# Fitting a minibinder to a bacterial lipoprotein

The surface this binder covers is a patch of strands and loops where aromatic and aliphatic side chains lie among lysines and an arginine. It belongs to the target, a lipoprotein from Pseudomonadota. The 70-residue minibinder meets it mainly with its opening loop and two helices. All structures and binding outcomes here are computed predictions, not measurements.

Target sequence: MIMKQLKYLFAVCATVLLAACASPVEPSHYANEKPKLDLQQYFNGTLDAWGMFQDRSGKVVKRFTVVMRCTWVGDTGTLDEDFSYSDGSKQKRVWTLRKVAPDRYIGTAPDVVGEAIGITAGNVLHWQYVLALPVDGKVYDVQFNDWMYLMDDRVMLNRAAMSKFGFHLGDVTLSFSKRP

Starting binder: DESSIANLREYMEQYIEENPDNANGYEGAGLFLLELVALDDDDDDDDDEEKEEKLKKAKRYLKIAAELRQ

The two are predicted to dock like this:
């Protein structure tokens, strides 16, 4: 009698655990969300962005702003980014993007290791890539799991998880605003 | 991100201590020690004793990770 109740309780607990483990977020979860993100439309012209990096504890350790100048020739885009960091330093990054399918983009930049793979669905863009980050005179390869969410025609919110060898390093949060 | 990388080794050591049966912890820690050695090879101020200690620990961690996955 008690063993049968315990087996039922185990089955219920196992079902809950499997459901939790079986719900990783994919771009397709947002396929019907609006506004529909078209990178050639949104990343076109000049945008401003405001960002911060939080370490594993959630402490904001660096803030930055970006001016982005974005152009497209056919399915090839150039995203010219000028970063200004809270420590007074500056950085330039130029992304070259190629639209390789209706929902798929390949990105490259000088500090990107290999290629960035981007998938769009609904209002969302998901990027996976590795950045070569300079830290105290040494360069470390850091994995980015980068999610972007178009809120309306002008504003995009962005959150990226940073990791190394499977360990969480922190999170980057950005807000983008398209200039008129 | 500077402070997060600077304290990553300590964080990995704590993770291994708290999760001694998790092969992924040892693999990550071992790979990071190898990277630190490789980055220090570009710096003439490196201490050979510290380099040897990192390599020895990296080998031990990667061996433990392999054994846990068998």
């Amino acid at each position: 009698m008690i063993m049968k109740q315990l087996k039922y309780l185990f089955a219920v607990c196992a079902t809950v655990l499997l459901a939790a483990c079986a719900s990783p977020v994919e771009p397709s979860h947002y396929a019907n969300e609006k506004p529909k993100l078209d990178l050639q439309q949104y990343f076109n012209g000049t945008l401003d962005a405001w960002g911060m990096f939080q370490d594993r504890s959630g402490k904001v350790v660096k803030r930055f702003t970006v001016v982005m100048r974005c152009t497209w020739v056919g399915d090839t885009g150039t995203l010219d980014e000028d970063f200004s960091y809270s420590d007074g330093s500056k950085q330039k990054r130029v992304w070259t993007l190629r639209k390789v399918a209706p929902d798929r983009y390949i990105g490259t930049a000088p500090d990107v290791v290999g290629e960035a793979i981007g998938i769009t669905a609904g209002n969302v863009l998901h990027w996976q890539y590795v950045l070569a980050l300079p830290v105290d005179g040494k360069v470390y390869d850091v994995q980015f799991n980068d999610w972007m969410y178009l809120m309306d025609d002008r504003v995009m919110l962005n959150r990226a998880a940073m990791s190394k060898f499977g360990f969480h390093l922190g999170d980057v949060t950005l807000s983008f605003s398209k200039r008129p | 991100d500077e402070s997060s990388i600077a304290n990553l080794r300590e964080y990995m050591e704590q993770y291994i201590e708290e999760n001694p049966d998790n092969a992924n912890g040892y693999e990550g820690a071992g790979l990071f020690l190898l990277e630190l050695v490789a980055l220090d090879d570009d710096d003439d101020d490196d201490d050979d004793e510290e380099k040897e200690e990192k390599l020895k620990k990296a080998k031990r961690y990667l061996k433990i990770a392999a054994e846990l996955r068998q």

Target residues are always marked as such; all others are the binder's. Each round mutates the template, the best design so far, and mutations carry forward only if the variant improves on it.

## Round 1: I5M+L8I+G25F

Loop residue I5 rests on target Y140, L8 in helix 1 meets target K164, F167 and L169, and G25 in helix 2 grazes target F167. Does I5M+L8I+G25F give better predicted affinity than the template has?

Result: No, far poorer predicted affinity. M5 adds target V135 and F25 lies against target F167, but I8 keeps only target L169. The binder shifts, and S4 and N7 lose their hydrogen bonds to the target, which may outweigh the added packing.

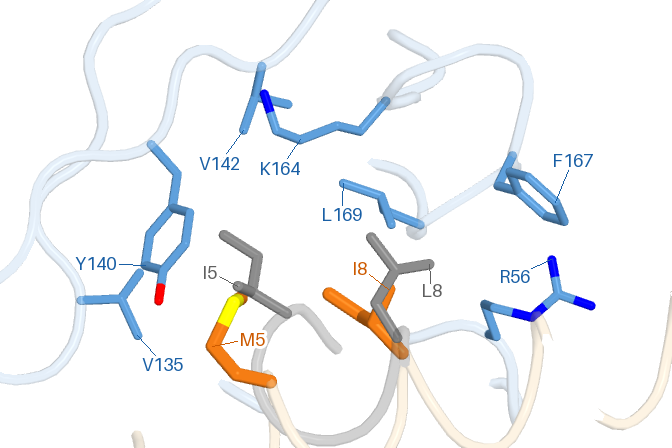
I5M and L8I near target Y140, F167 and L169, with old side chains gray, new ones orange and target residues blue. Each close-up shows one of several predicted models, with close polar atoms joined by dashes; a bond that most other predictions lack is treated as absent in the text.

## Round 2: E2I+L36S+D40H

Loop residue E2 touches target V135. In helix 2, L36 meets target Y140 and D40 forms a salt bridge with target K138. Claim: E2I+L36S+D40H is predicted to bind better than the template. Agree or disagree?

Result: Disagree; it is predicted to bind far worse. I2 only skims the target, S36 and H40 make no lasting contact, and the binder moves, parting F32 from target Y140. Helix 2 has probably lost support.

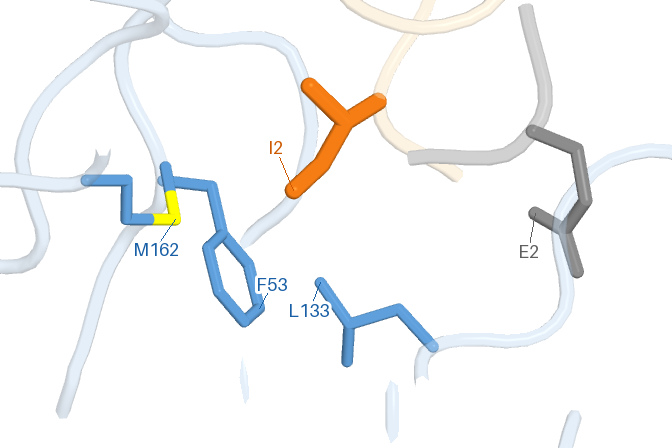
E2I with target F53, L133 and M162.

## Round 3: S3H+F32V

Loop residue S3 has no stable contact, while F32 in helix 2 lies against target Y140, K164 and F165. Would you expect S3H+F32V to loosen the binder's modelled hold?

Result: Yes, the modelled hold loosens greatly, and the binder cannot be placed reliably. Valine is probably too small to span two target rings, although S3H may contribute.

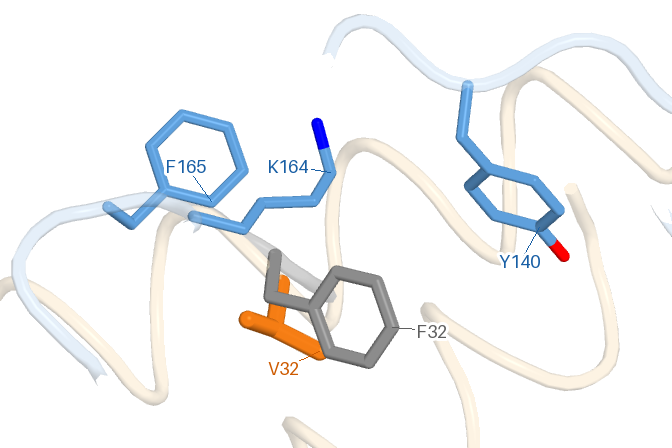
F32V with target Y140, K164 and F165.

## Round 4: Y11W+E35A

Y11 in helix 1 sits against target R56 and F167. E35 in helix 2 forms a salt bridge with target K164 and touches target F165. Does Y11W+E35A improve predicted binding?

Result: No, it makes predicted binding much worse, and no dependable arrangement emerges. Alanine cannot pair with lysine, and tryptophan may crowd the tyrosine's site; either could be responsible.

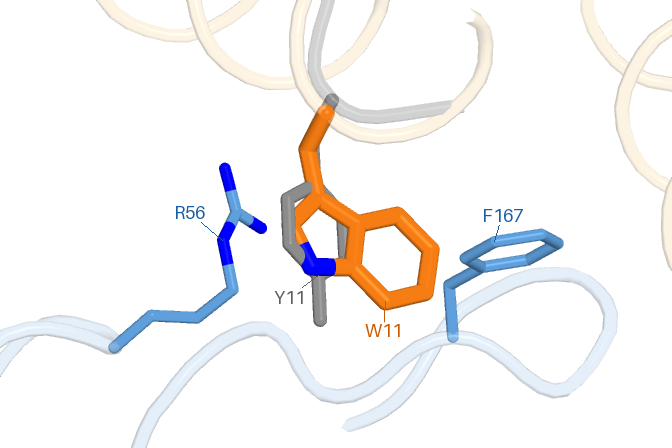
Y11W beside target R56 and F167.

## Round 5: Y11M+E35Q

Y11 offers a ring to target R56 and F167, and E35 a negative charge to target K164. Would you classify Y11M+E35Q as affinity-enhancing, affinity-reducing or neutral in the prediction?

Result: Strongly affinity-reducing, as predicted, with the binder's position uncertain. Glutamine keeps glutamate's size without its charge, and methionine is hydrophobic without a flat face. This suggests that the charge, the ring or both matter.

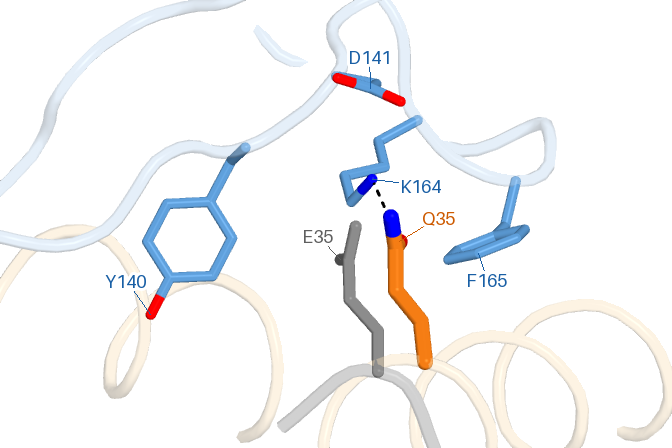
E35Q near target Y140, K164 and F165.

## Round 6: N7D+L31K+L39F

Loop residue N7 hydrogen-bonds to target R56. In helix 2, L31 touches target F165, and L39 meets target K138 and Y140. Does N7D+L31K+L39F give better predicted affinity than the template has?

Result: Yes, better predicted affinity, and this variant becomes the template. K31 and F39 keep their predecessors' partners, D7 only brushes target R56, and D40 loses its salt bridge. These contacts do not readily explain the gain, though the broader F39 may fit better against target Y140.

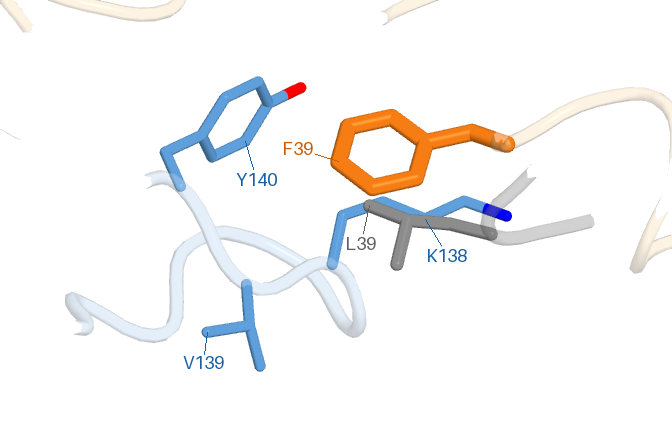
L39F beside target K138, V139 and Y140.

## Round 7: I5V+L8A+E35Q

I5 now touches target Y140 and L169, L8 meets target K164 and L169, and E35 still pairs with target K164. Claim: I5V+L8A+E35Q is a better binder in the prediction. Agree or disagree?

Result: Disagree; computed binding is far worse, with no trustworthy placement. Trimming two hydrophobic side chains while removing a charge plausibly weakens several footholds at once.

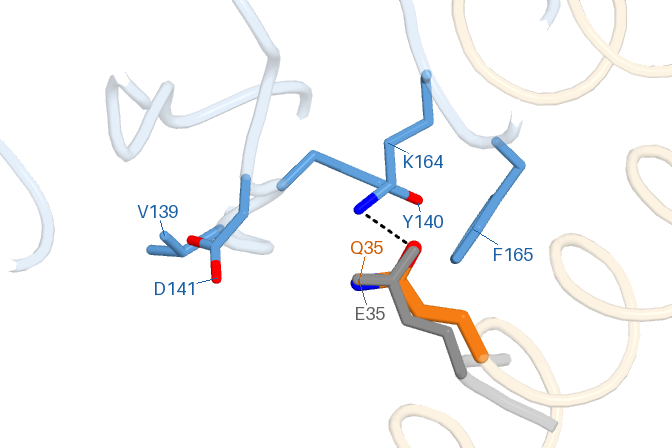
E35Q with target Y140, D141, K164 and F165.

## Round 8: S4D+I5M+L8W

Loop residue S4 hydrogen-bonds to target R56 and to the backbone of target L169, a residue that I5 and L8 both touch. Would you expect S4D+I5M+L8W to loosen the predicted hold?

Result: Yes, the predicted hold loosens sharply. The binder shifts, D4 has no regular partner, M5 meets target V135 and Y140, and W8 retains only target L169. Tryptophan may fit poorly where leucine sat, but its effect is not isolated.

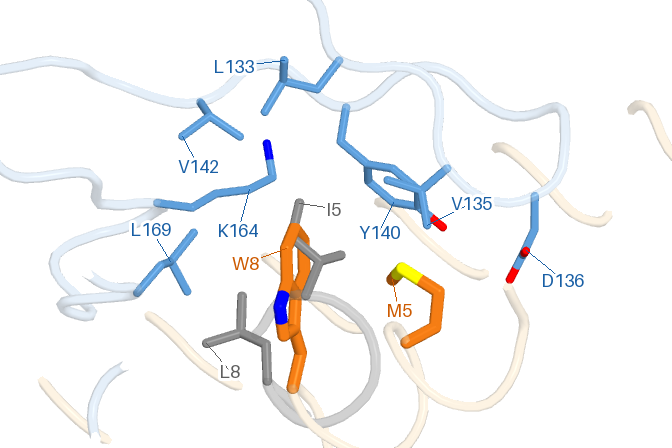
L8W and I5M near target V135, Y140, K164 and L169.

## Round 9: Y11S+M12F

Y11 and its helix 1 neighbor M12 both lean on target F167, and Y11 also reaches target R56. Does Y11S+M12F improve modelled binding?

Result: No, modelled binding becomes far worse, and the complex is poorly defined. Serine removes a broad packing surface, which a ring one position along apparently cannot replace.

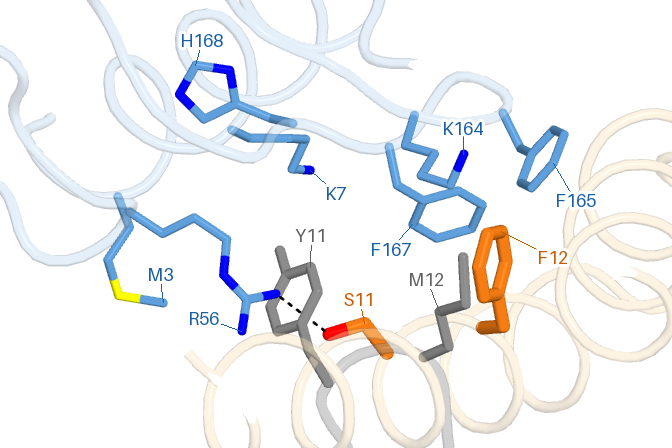
Y11S and M12F with target R56, F165 and F167.

## Round 10: S4G+M12Q

S4 hydrogen-bonds to target R56 and L169, while M12 rests on target F167. Is S4G+M12Q predicted to be affinity-enhancing, affinity-reducing or neutral?

Result: Affinity-enhancing in the prediction, so both mutations join the template. G4 keeps only the backbone hydrogen bond to target R56, and Q12 still touches target F167. L8 regains target F167, and E2 reaches target K62, though close to the like charge of target D87. Glycine's flexibility may let the loop settle differently, but neither mutation is tested alone.

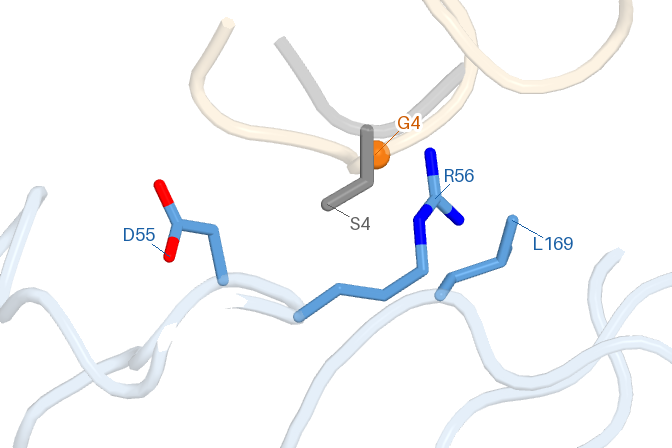
S4G near target D55, R56 and L169.

## Round 11: D1E+L8F+F39Y

D1, at the loop's tip, grazes target F53 and V61. L8 meets target K164, F167 and L169, and F39 lies against target K138 and Y140. Does D1E+L8F+F39Y give better predicted affinity than the template has?

Result: No, much poorer predicted affinity. F8 and Y39 keep those partners, E1 and Y39 add hydrogen bonds to target D136 and V139 respectively, and D43 pairs with target K138. E2 loses a salt bridge to target K62, but the contacts do not account for so large a drop.

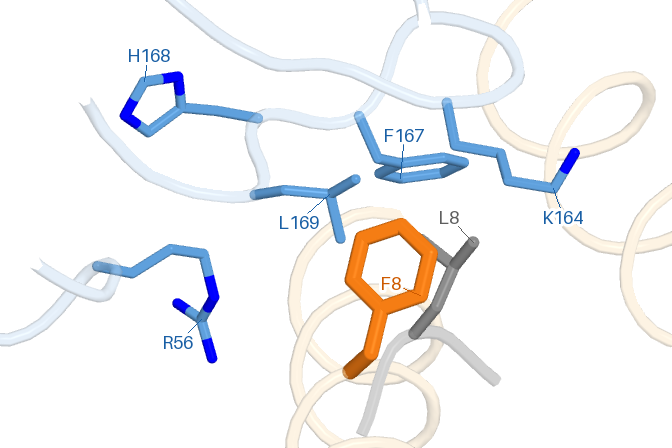
L8F among target K164, F167 and L169.

## Round 12: D7E+G28D+L36F

In this template, D7 forms a salt bridge with target R56. In helix 2, G28 lightly touches target F165 and F167, and L36 brushes target Y140. Claim: D7E+G28D+L36F is predicted to bind better. Agree or disagree?

Result: Disagree; it is predicted to bind much worse, with no clear docking position. Aspartate at 28 may force a charge against two hydrophobic rings, while the longer E7 or bulkier F36 could also disturb the fit.

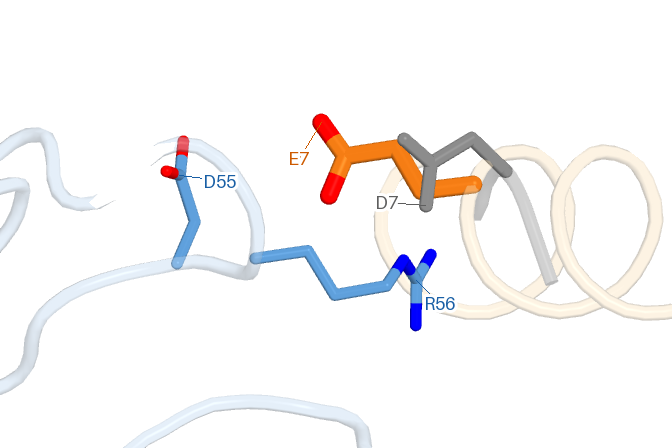
D7E beside target D55 and R56.

## Round 13: I5K+A29R

I5 nestles against target Y140 and L169, and A29 in helix 2 just reaches target F167. Would you expect I5K+A29R to loosen the computed hold?

Result: Yes, the computed hold is far looser, and the binder's placement is unreliable. Both mutations bring long, positive side chains to hydrophobic spots on an already basic surface, probably a poor match.

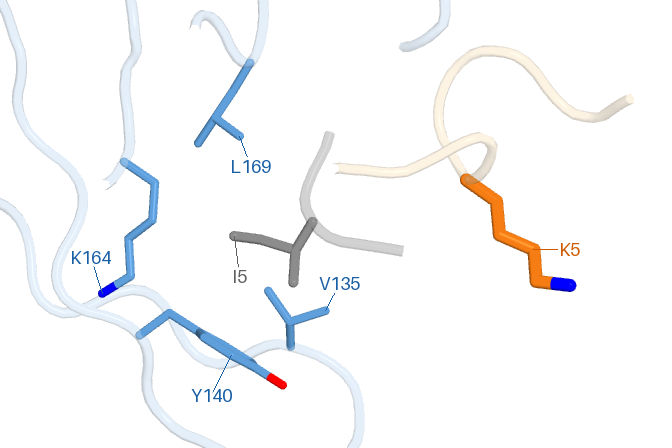
I5K with target V135, Y140, K164 and L169.

## Round 14: D7N+Y11N+D43Y

D7 pairs with target R56, Y11 covers target R56 and F167, and D43, in the loop after helix 2, skims target K138. Does D7N+Y11N+D43Y improve predicted binding?

Result: No, predicted binding is far worse, without a well-defined complex. The starting design docks with N7, so losing the tyrosine ring is a likelier cause, though the other mutations may contribute.

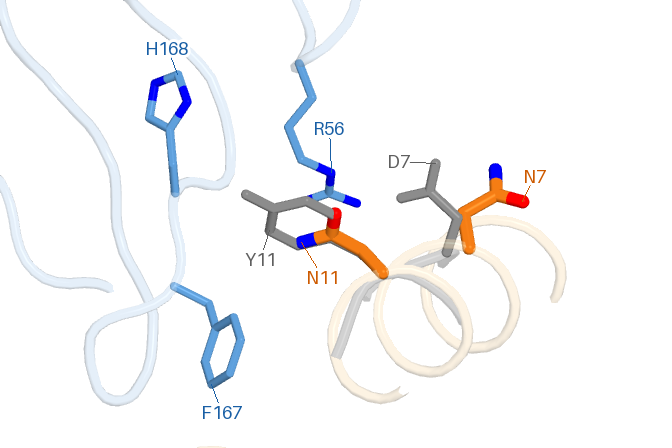
Y11N and D7N near target R56, F167 and H168.

## Round 15: G4E+L8K

The backbone of G4 hydrogen-bonds to target R56, and L8 sits among target K164, F167 and L169. Is G4E+L8K predicted to enhance affinity, reduce it or leave it unchanged?

Result: Predicted affinity is greatly reduced, and no convincing binding position appears. K8 would put a positive charge in a hydrophobic site beside target K164, and E4 may restrict the loop.

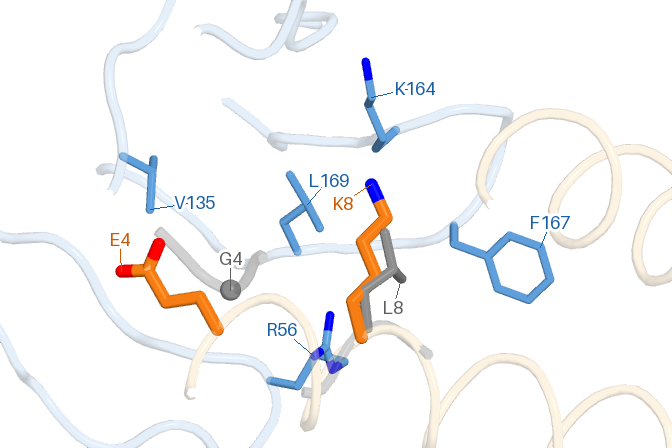
L8K and G4E with target R56, K164, F167 and L169.

## What this target wants from a binder

The best design comes from round 10 and carries S4G+N7D+M12Q+L31K+L39F. It is predicted to bind far better than the start, with a confidently modelled interface.

Final binder: DESGIADLREYQEQYIEENPDNANGYEGAGKFLLELVAFDDDDDDDDDEEKEEKLKKAKRYLKIAAELRQ

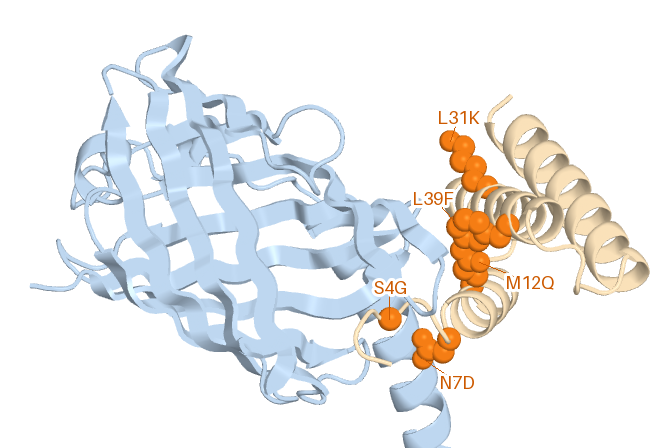
The final complex, with the target pale blue, the binder pale orange and side chains that differ from the start as orange spheres.

The predictions favor closely fitted hydrophobic side chains over target Y140, F165, F167 and L169: isoleucine at 5, leucine at 8, tyrosines at 11 and 15, and phenylalanines at 32 and 39. Long polar side chains can share this packing at 12 and 31. Around it, E2, D7 and E35 supply negative charges for target K62, R56 and K164 respectively, while glycine suffices for the backbone hydrogen bond at 4.

The predictions disfavor every variant that replaces I5, L8, Y11, F32 or E35, even conservatively. They also argue against bulk or charge at 25, 28 and 29, the small residues facing target F167. Because mutations always come in groups, these preferences remain inferences, best supported at 5, 8, 11 and 35, where several different combinations agree.